Designing a minibinder against a Flavobacteriaceae redoxin domain-containing protein

The starting design is a 90-residue helical minibinder that lays its third helix across a mostly loop-built surface of the target, a redoxin domain-containing protein from Flavobacteriaceae.

Target sequence: MAEVTTGQKAPDFKLVGTDLEPIQLSDYKGKNLILHFFPLAFTSVCTEQLCTANGEENDYASLNAEVAGVSVDSPFVLDKFAKENNLNFKLGSDFNRTVSKDYGVLFDGDFAGMTGFSMRSAFVIDGEGIIRYSETTDGKTLPSFENIKKTLQEIN

Starting design: SKRPRVKGAKPLPPAELKAMKAEMKQLLAMARRELKKVKNPADRKEIIELMKELRELRAEGTFSREDAMAVMDDLFETLLSPAMKRYRAQ

Here is the predicted structure of the unmutated complex.
Amino acid sequence: MAEVTTGQKAPDFKLVGTDLEPIQLSDYKGKNLILHFFPLAFTSVCTEQLCTANGEENDYASLNAEVAGVSVDSPFVLDKFAKENNLNFKLGSDFNRTVSKDYGVLFDGDFAGMTGFSMRSAFVIDGEGIIRYSETTDGKTLPSFENIKKTLQEIN
Amino acid sequence: SKRPRVKGAKPLPPAELKAMKAEMKQLLAMARRELKKVKNPADRKEIIELMKELRELRAEGTFSREDAMAVMDDLFETLLSPAMKRYRAQ
């Protein structure tokens, strides 16, 4: 499935939060959402991606923006990951892979006998549910936090 | 290896050390299989250097969980990048 791009309506989602309550796109209506996908919790690049986003919390708040992180890990794994890294934003489990597939970021190839994890990516979704930024990277490269912030600054 | 050791980390107890060495061996075997798929010479060189670092750590006889996980994680992430590149190019 092709990756969603700028100008498209963000695919709806319903993720399983670390408190086992749903996290839905409608939870962010009227706010900007920075949606991060990452392959596997507890790996160093995933940790860096999310901790960097966490460090932007005050700047994002001033831009009417919140972060959510997504991986295919179980909500229990994500809960421990969030707590160990003191993350102040929600992590949602895409255990069934449907949200990663809908966003076009599901890795459906073969890596070390594994498949079905989310490629490293970031999306900015405005308060009306429109994609304003999309980026998928190769492995160890983080999404551009500078470009994410520039995008947020351009949204009215 | 130029990787700094994690400060304050304790050496693994013998049973855990044995288990970690087995995990390192399995990761090296997986890395050899994945390396066969990697054609870019710079990517291959980086992977080979990390495999060497992991073999050297394993041979030291003792190490901390933190130091082992750092090398293993770096190797895993470095193998993932060319796999993602190949997938996205299709």

Along that helix, binder Phe76, Leu79, Leu80, Ala83, Met84 and Tyr87 meet a hydrophobic patch that includes target Pro39, Phe107, Phe111, Phe117 and Met119. Polar residues on the same helix reach target Thr43 to Val45, Arg120, Asp138 and Lys140. The first helix lies beside target Asp110 to Ala112, and the second offers Glu46 to target Lys140.

Every structure, gain and loss described here is a computed estimate, not a measurement. Each variant is compared with the baseline, the best design so far, and all swaps are in the binder.

The first variant is p.Glu34Leu + p.Glu77Arg + p.Lys85Asp. Glu34 hydrogen-bonds to the backbone of target Ala112, Glu77 to target Thr43 and Val45 while pairing with Arg120, and Lys85 rests against target Asp138. It ranks far worse, and no reliable binding arrangement emerges. Charge repulsion is a plausible cause, since the swaps would put arginine near target Arg120 and aspartate near target Asp138.

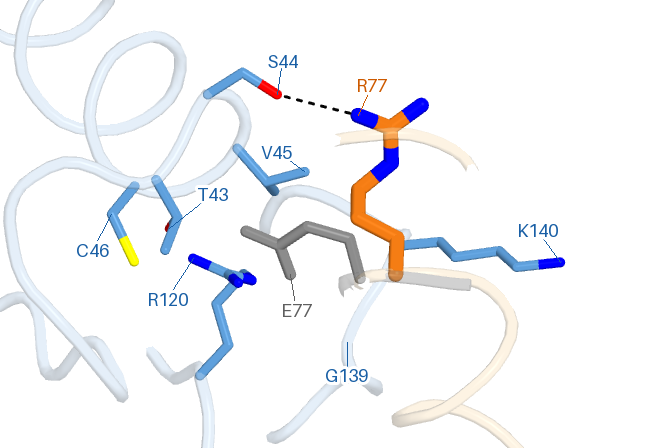
The p.Glu77Arg swap near target Thr43, Val45, Arg120 and Lys140, with the old side chain gray, the new one orange and target residues blue. Each close-up shows one of several predicted models, with close polar atoms joined by dashes; the text goes by what most predictions agree on, which may be fewer bonds.

In p.Ser81Leu + p.Arg88Ile, the serine being replaced bonds to the backbone of target Asp138. The arginine forms salt bridges with target Glu3 and Asp138 and touches Met119 and Thr136. The prediction puts this variant far behind and cannot place it with confidence. Neither new side chain can hydrogen-bond, and leucine may be too bulky for position 81.

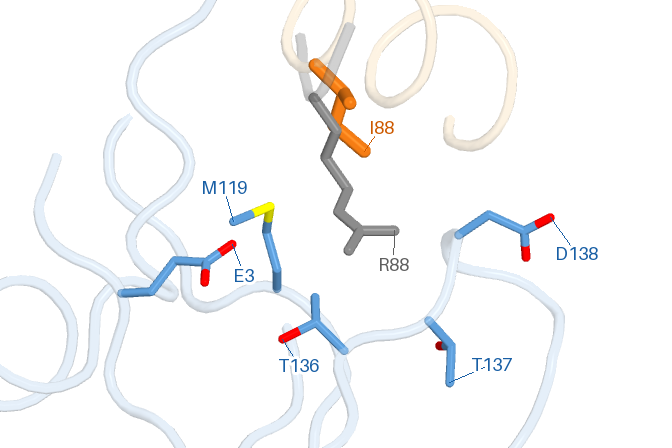
The p.Arg88Ile swap with target Glu3, Met119, Thr136 and Asp138.

Both residues changed in p.Leu79Phe + p.Ala83Asn lean on target Phe111. The result ranks far worse, again without a dependable model of the complex. A larger ring and a polar amide might each disturb the close, nonpolar fit around that phenylalanine.

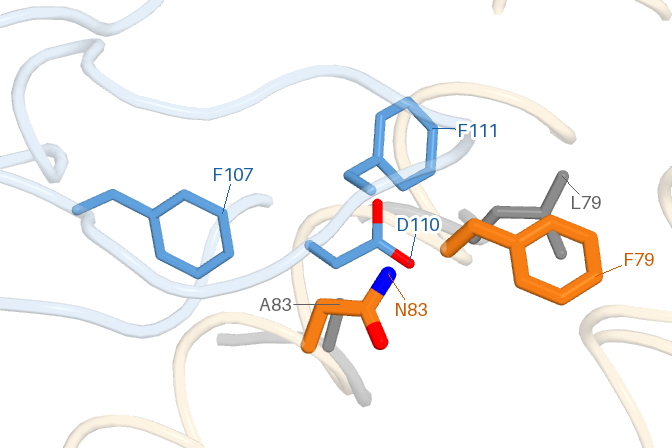
The p.Leu79Phe and p.Ala83Asn swaps beside target Phe107, Asp110 and Phe111.

The variant p.Ser81Pro + p.Tyr87His changes the serine at target Asp138 and a tyrosine that lies along target Phe107 and Met119, bonding to the backbones of Leu106 and Asp108. It comes out far behind, with its placement uncertain. Proline can distort a helix, and histidine lacks tyrosine's reach, so either could be responsible.

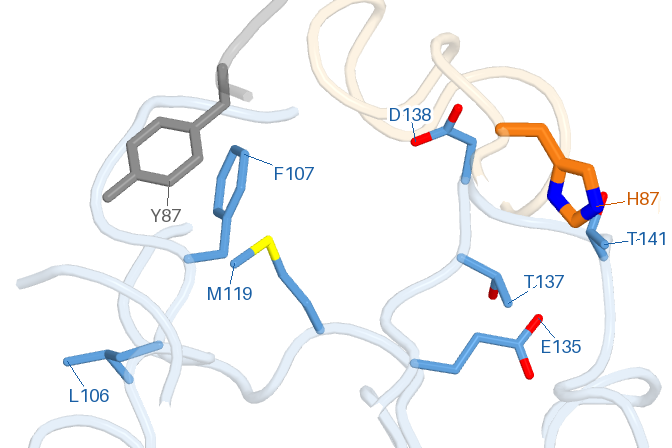
The p.Tyr87His swap overlaid on the baseline's pose, near target Leu106, Phe107 and Met119.

With p.Glu34Ile + p.Glu77Gln, the binder exchanges the glutamate at target Phe111 and Ala112 and the one paired with target Arg120. This ranks far worse and gives no trustworthy pose. Glutamine keeps glutamate's shape, which suggests that the lost charge at 77, the lost polar group at 34, or both matter.

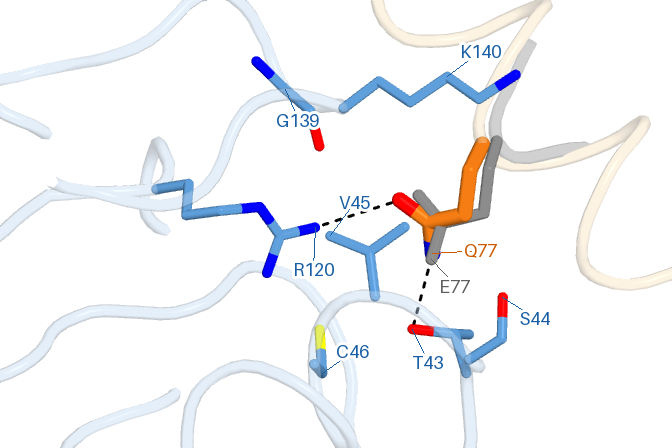
The p.Glu77Gln swap among target Thr43, Val45, Arg120 and Lys140.

Next, p.Glu77Asp + p.Arg88Glu alters the residues that form salt bridges to target Arg120 and to target Glu3 and Asp138. The variant falls behind in the prediction. Asp77 bonds to target Ser44 but no longer reaches Arg120, and Glu88 keeps only the contact with target Met119. An acid at 88 probably sits poorly near the target's own acids.

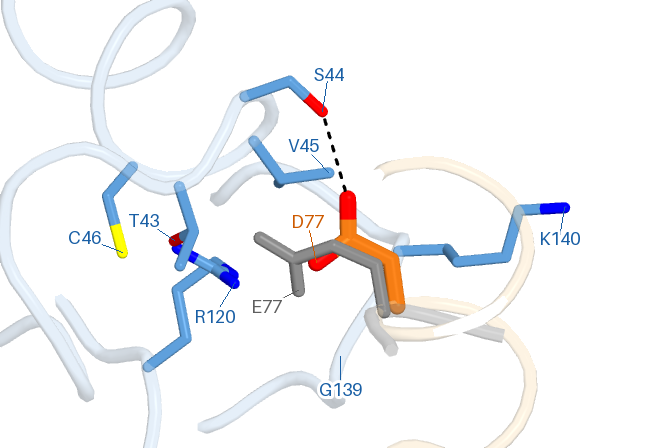
The p.Glu77Asp swap with target Ser44, Val45, Arg120 and Lys140.

The swaps p.Met30Leu + p.Ala83Glu + p.Tyr87Trp involve residues touching target Ala112, Phe111 and the Leu106 to Gly109 loop, respectively. Together they rank far worse. Leu30 still meets Ala112, but Glu83 only grazes Phe111 and its neighbors, and Trp87 trades tyrosine's bonds to the target backbone for one to the Asp108 side chain. Charge beside the aromatic patch and the altered loop bonding are both likely costs.

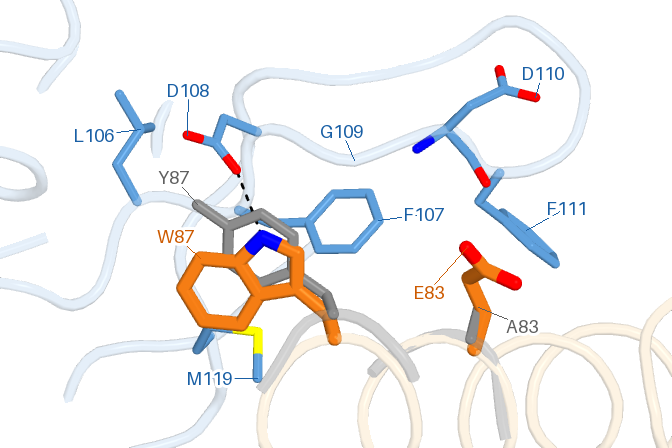
The p.Tyr87Trp and p.Ala83Glu swaps along target Leu106 to Phe111 and Met119.

In p.Leu27Thr + p.Ser81Gly, the leucine has no lasting contact with the target, while the serine bonds to the backbone of target Asp138. This variant comes out ahead and becomes the baseline. Thr27 stays off the interface, Gly81 just brushes target Asp138 and Gly139, and binder Met84 now reaches target Pro39. A smaller residue may let the helix settle closer, though neither swap can be credited separately.

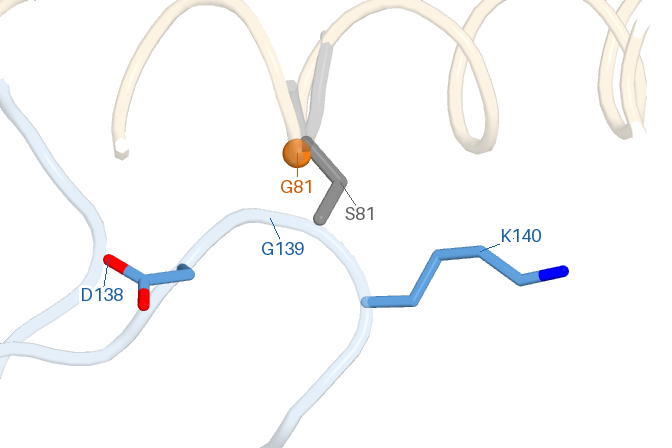
The p.Ser81Gly swap next to target Asp138, Gly139 and Lys140.

The pair p.Met30Ile + p.Glu77His replaces the methionine against target Ala112 and the glutamate paired with target Arg120. It ranks worse than the new baseline. Ile30 keeps its contact, and His77 bonds to target Thr43 but loses the salt bridge and the bond to the Val45 backbone. Binder Met84 also leaves target Pro39. A largely neutral ring may suit this positively charged spot less well than an acid.

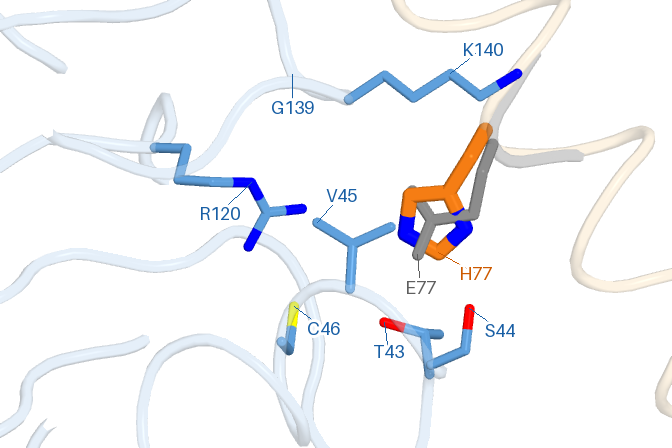
The p.Glu77His swap facing target Thr43, Val45, Arg120 and Lys140.

The variant p.Glu77Asp + p.Gly81Ser + p.Pro82Ala shortens that same glutamate, restores serine beside target Asp138 and replaces a proline with no steady target contact. It ranks better, and all three swaps carry forward. Asp77 merely touches target Val45, Ser81 bonds to both backbone and side chain of target Asp138, and Ala82 stays clear. Removing proline may steady the helix, but the contacts alone do not explain the gain. The Arg120 salt bridge appears dispensable here.

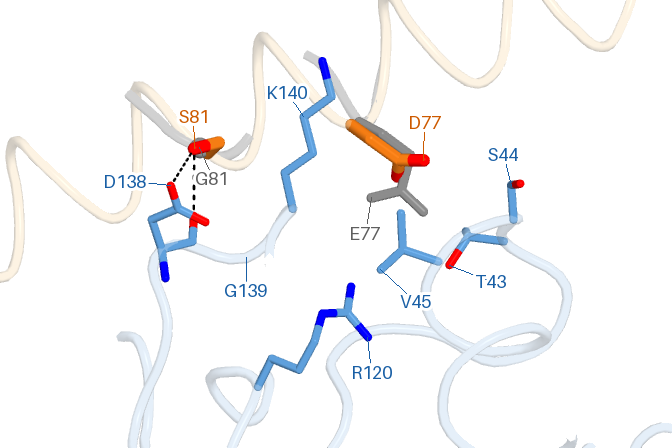
The p.Glu77Asp and p.Gly81Ser swaps with target Val45, Arg120, Asp138 and Lys140.

In p.Phe76Met + p.Ser81Tyr, the outgoing phenylalanine touches target Thr43 and Phe111, and the serine holds target Asp138. The prediction ranks this far worse. Met76 retains only Phe111, while Tyr81 lies against target Lys140 and loses the bonds to Asp138. As with leucine earlier, position 81 seems short of room.

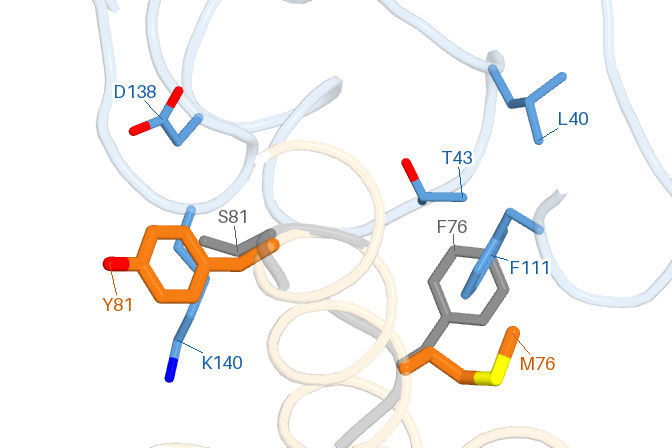
The p.Ser81Tyr and p.Phe76Met swaps near target Thr43, Phe111, Asp138 and Lys140.

The swaps p.Met84Phe + p.Arg88Met act near the binder's C terminus. Met84 sits in a pocket formed by target Pro39, Phe107, Phe117, Met119, Asp138 and Gly139, and Arg88 reaches target Glu3, Met119 and Thr136. The pair comes out ahead and is adopted as the baseline. Phe84 meets the same pocket residues, while Met88 keeps only Met119. A rigid ring may fill this aromatic pocket well enough to offset arginine's lost bonds, although the swaps are not tested apart.

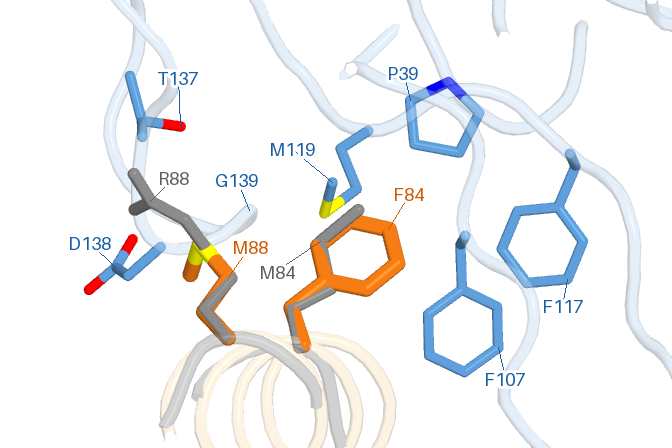
The p.Met84Phe and p.Arg88Met swaps with target Pro39, Phe107, Phe117, Met119 and Asp138.

Then p.Asp77Asn + p.Phe84Leu + p.Tyr87Asn changes the residues at target Val45, in the pocket and along the target's Phe107 loop. This variant ranks worse. Asn77 adds a bond to target Ser44, and Asn87 bonds to the backbone of target Asp108 and Gly109 but loses Met119. Leu84 reaches only target Phe107 and Asp138. Thinner hydrophobic packing probably outweighs the new hydrogen bonds.

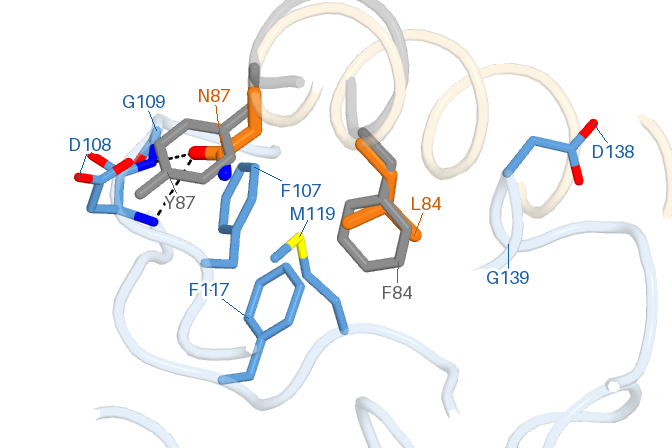
The p.Phe84Leu and p.Tyr87Asn swaps beside target Phe107 to Gly109, Phe117 and Met119.

With p.Glu34Ile + p.Phe84Tyr, the changes fall on the glutamate bonded to target Ala112 and on the pocket phenylalanine. The variant lands far behind in the prediction. Ile34 touches target Phe111 and Ala112 without the hydrogen bond. Tyr84 bonds to the backbone of target Arg120 but loses Pro39 and Phe117, suggesting that its hydroxyl shifts the ring away from them.

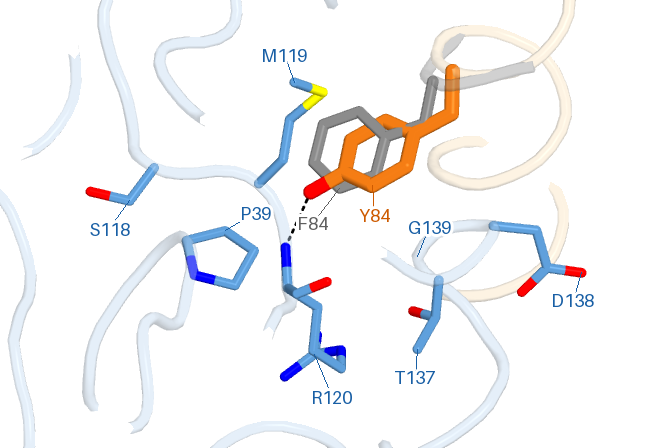
The p.Phe84Tyr swap with target Pro39, Met119, Arg120 and Asp138.

The variant p.Asp77Glu + p.Phe84Tyr combines that pocket swap with a longer acid in place of the aspartate at target Val45. It ranks worse. Glu77 regains the salt bridge to target Arg120, and Tyr84 bonds to the backbones of target Ser118 and Arg120, yet Pro39 and Phe117 are again lost. Polar bonds seem a poor substitute for that packing. The milder drop also hints that p.Glu34Ile contributes to the previous one.

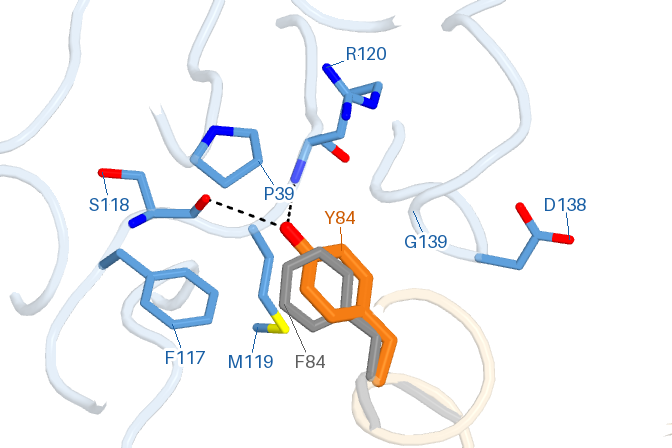
The p.Phe84Tyr swap with target Pro39, Phe117, Ser118 and Arg120.

In p.Glu34Tyr + p.Leu79Asp, both original residues touch target Phe111, and the glutamate also bonds to the backbone of target Ala112. The outcome is a far worse ranking. Tyr34 loses Ala112 entirely, and Asp79 puts a charge against the Phe111 ring. Both changes plausibly weaken the predicted hold on this loop.

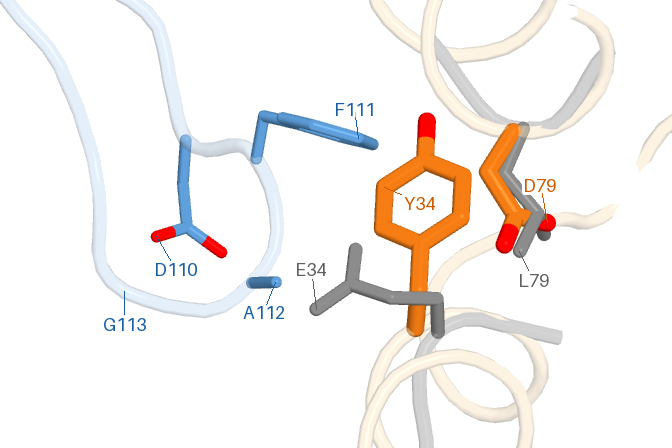
The p.Glu34Tyr and p.Leu79Asp swaps around target Asp110 to Gly113.

The swaps p.Met30Phe + p.Ser81His + p.Phe84Leu replace the residues at target Ala112, at target Asp138 and in the pocket. They come out far behind. Phe30 adds target Phe111 and His81 bonds to Asp138, but Leu84 again reaches only target Phe107 and Asp138, and binder Met88 loses target Met119. An underfilled pocket and extra bulk at 81 are the likely reasons.

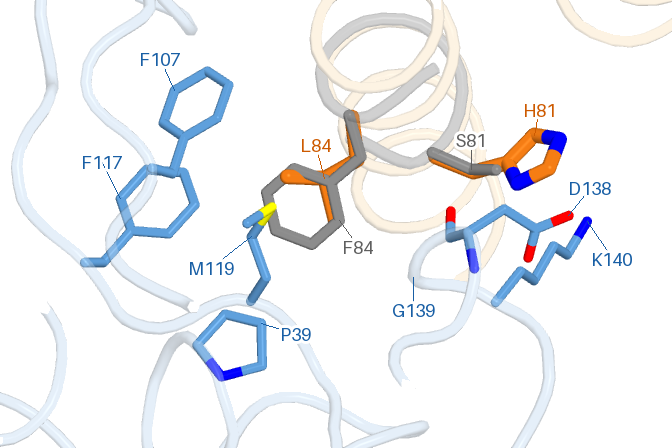
The p.Phe84Leu and p.Ser81His swaps near target Pro39, Phe107, Phe117, Asp138 and Lys140.

In p.Arg86Lys + p.Met88Tyr, the arginine only skims target Asp110 and the methionine rests on target Met119. This variant ranks far worse. Neither new residue keeps a steady target contact, and binder Tyr87 loses its bond to the backbone of target Leu106. A stiff ring at 88 may fit less readily than a flexible chain, though these few losses do not fully explain so large a drop.

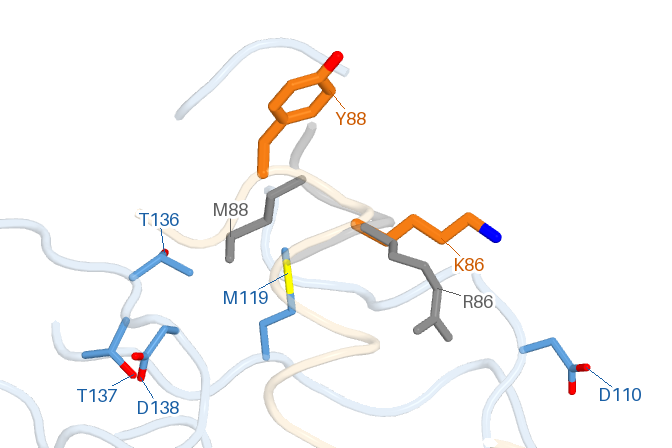
The p.Met88Tyr and p.Arg86Lys swaps with target Asp110, Met119 and Thr136.

The best design overall is the baseline reached with p.Met84Phe + p.Arg88Met. It differs from the start by p.Leu27Thr + p.Glu77Asp + p.Pro82Ala + p.Met84Phe + p.Arg88Met, ranks far better than the start, and has a confidently predicted interface.

Final design: SKRPRVKGAKPLPPAELKAMKAEMKQTLAMARRELKKVKNPADRKEIIELMKELRELRAEGTFSREDAMAVMDDLFDTLLSAAFKRYMAQ

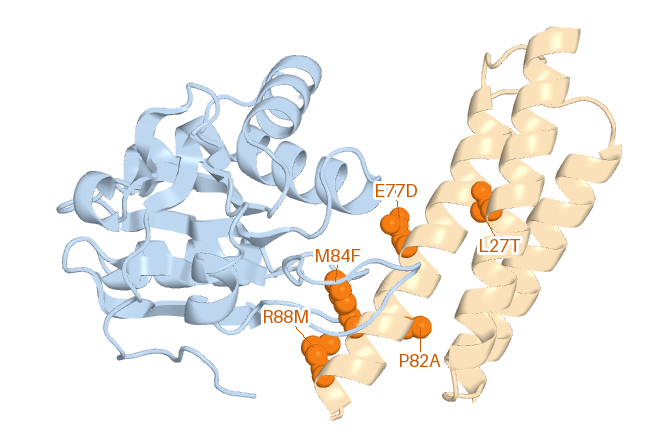
The whole final complex, with the target pale blue, the binder pale orange and the side chains that differ from the start as orange spheres.

For this target, the predictions favor a third helix that covers the hydrophobic patch closely. They prefer phenylalanine at binder position 84, reaching target Pro39, Phe107, Phe117 and Met119, over leucine or tyrosine. Phe76, Leu79, Leu80 and Ala83 supply a nonpolar surround for target Phe111, and Tyr87 combines ring packing with hydrogen bonds to the target's backbone. Position 81 does best when small, as serine or glycine, position 77 when acidic, and position 88 with a long, flexible chain such as methionine. At the rim, the best design keeps Glu34 bonded to target Ala112, Lys37 paired with target Asp110, and Glu46 and Asp74 paired with target Lys140.

The predictions disfavor replacing Glu34 with hydrophobic residues, putting polar or charged groups at 79 or 83, adding bulk or proline at 81, and giving up pocket packing for extra hydrogen bonds. Because every variant combines swaps, these preferences remain inferences, firmest where several variants agree.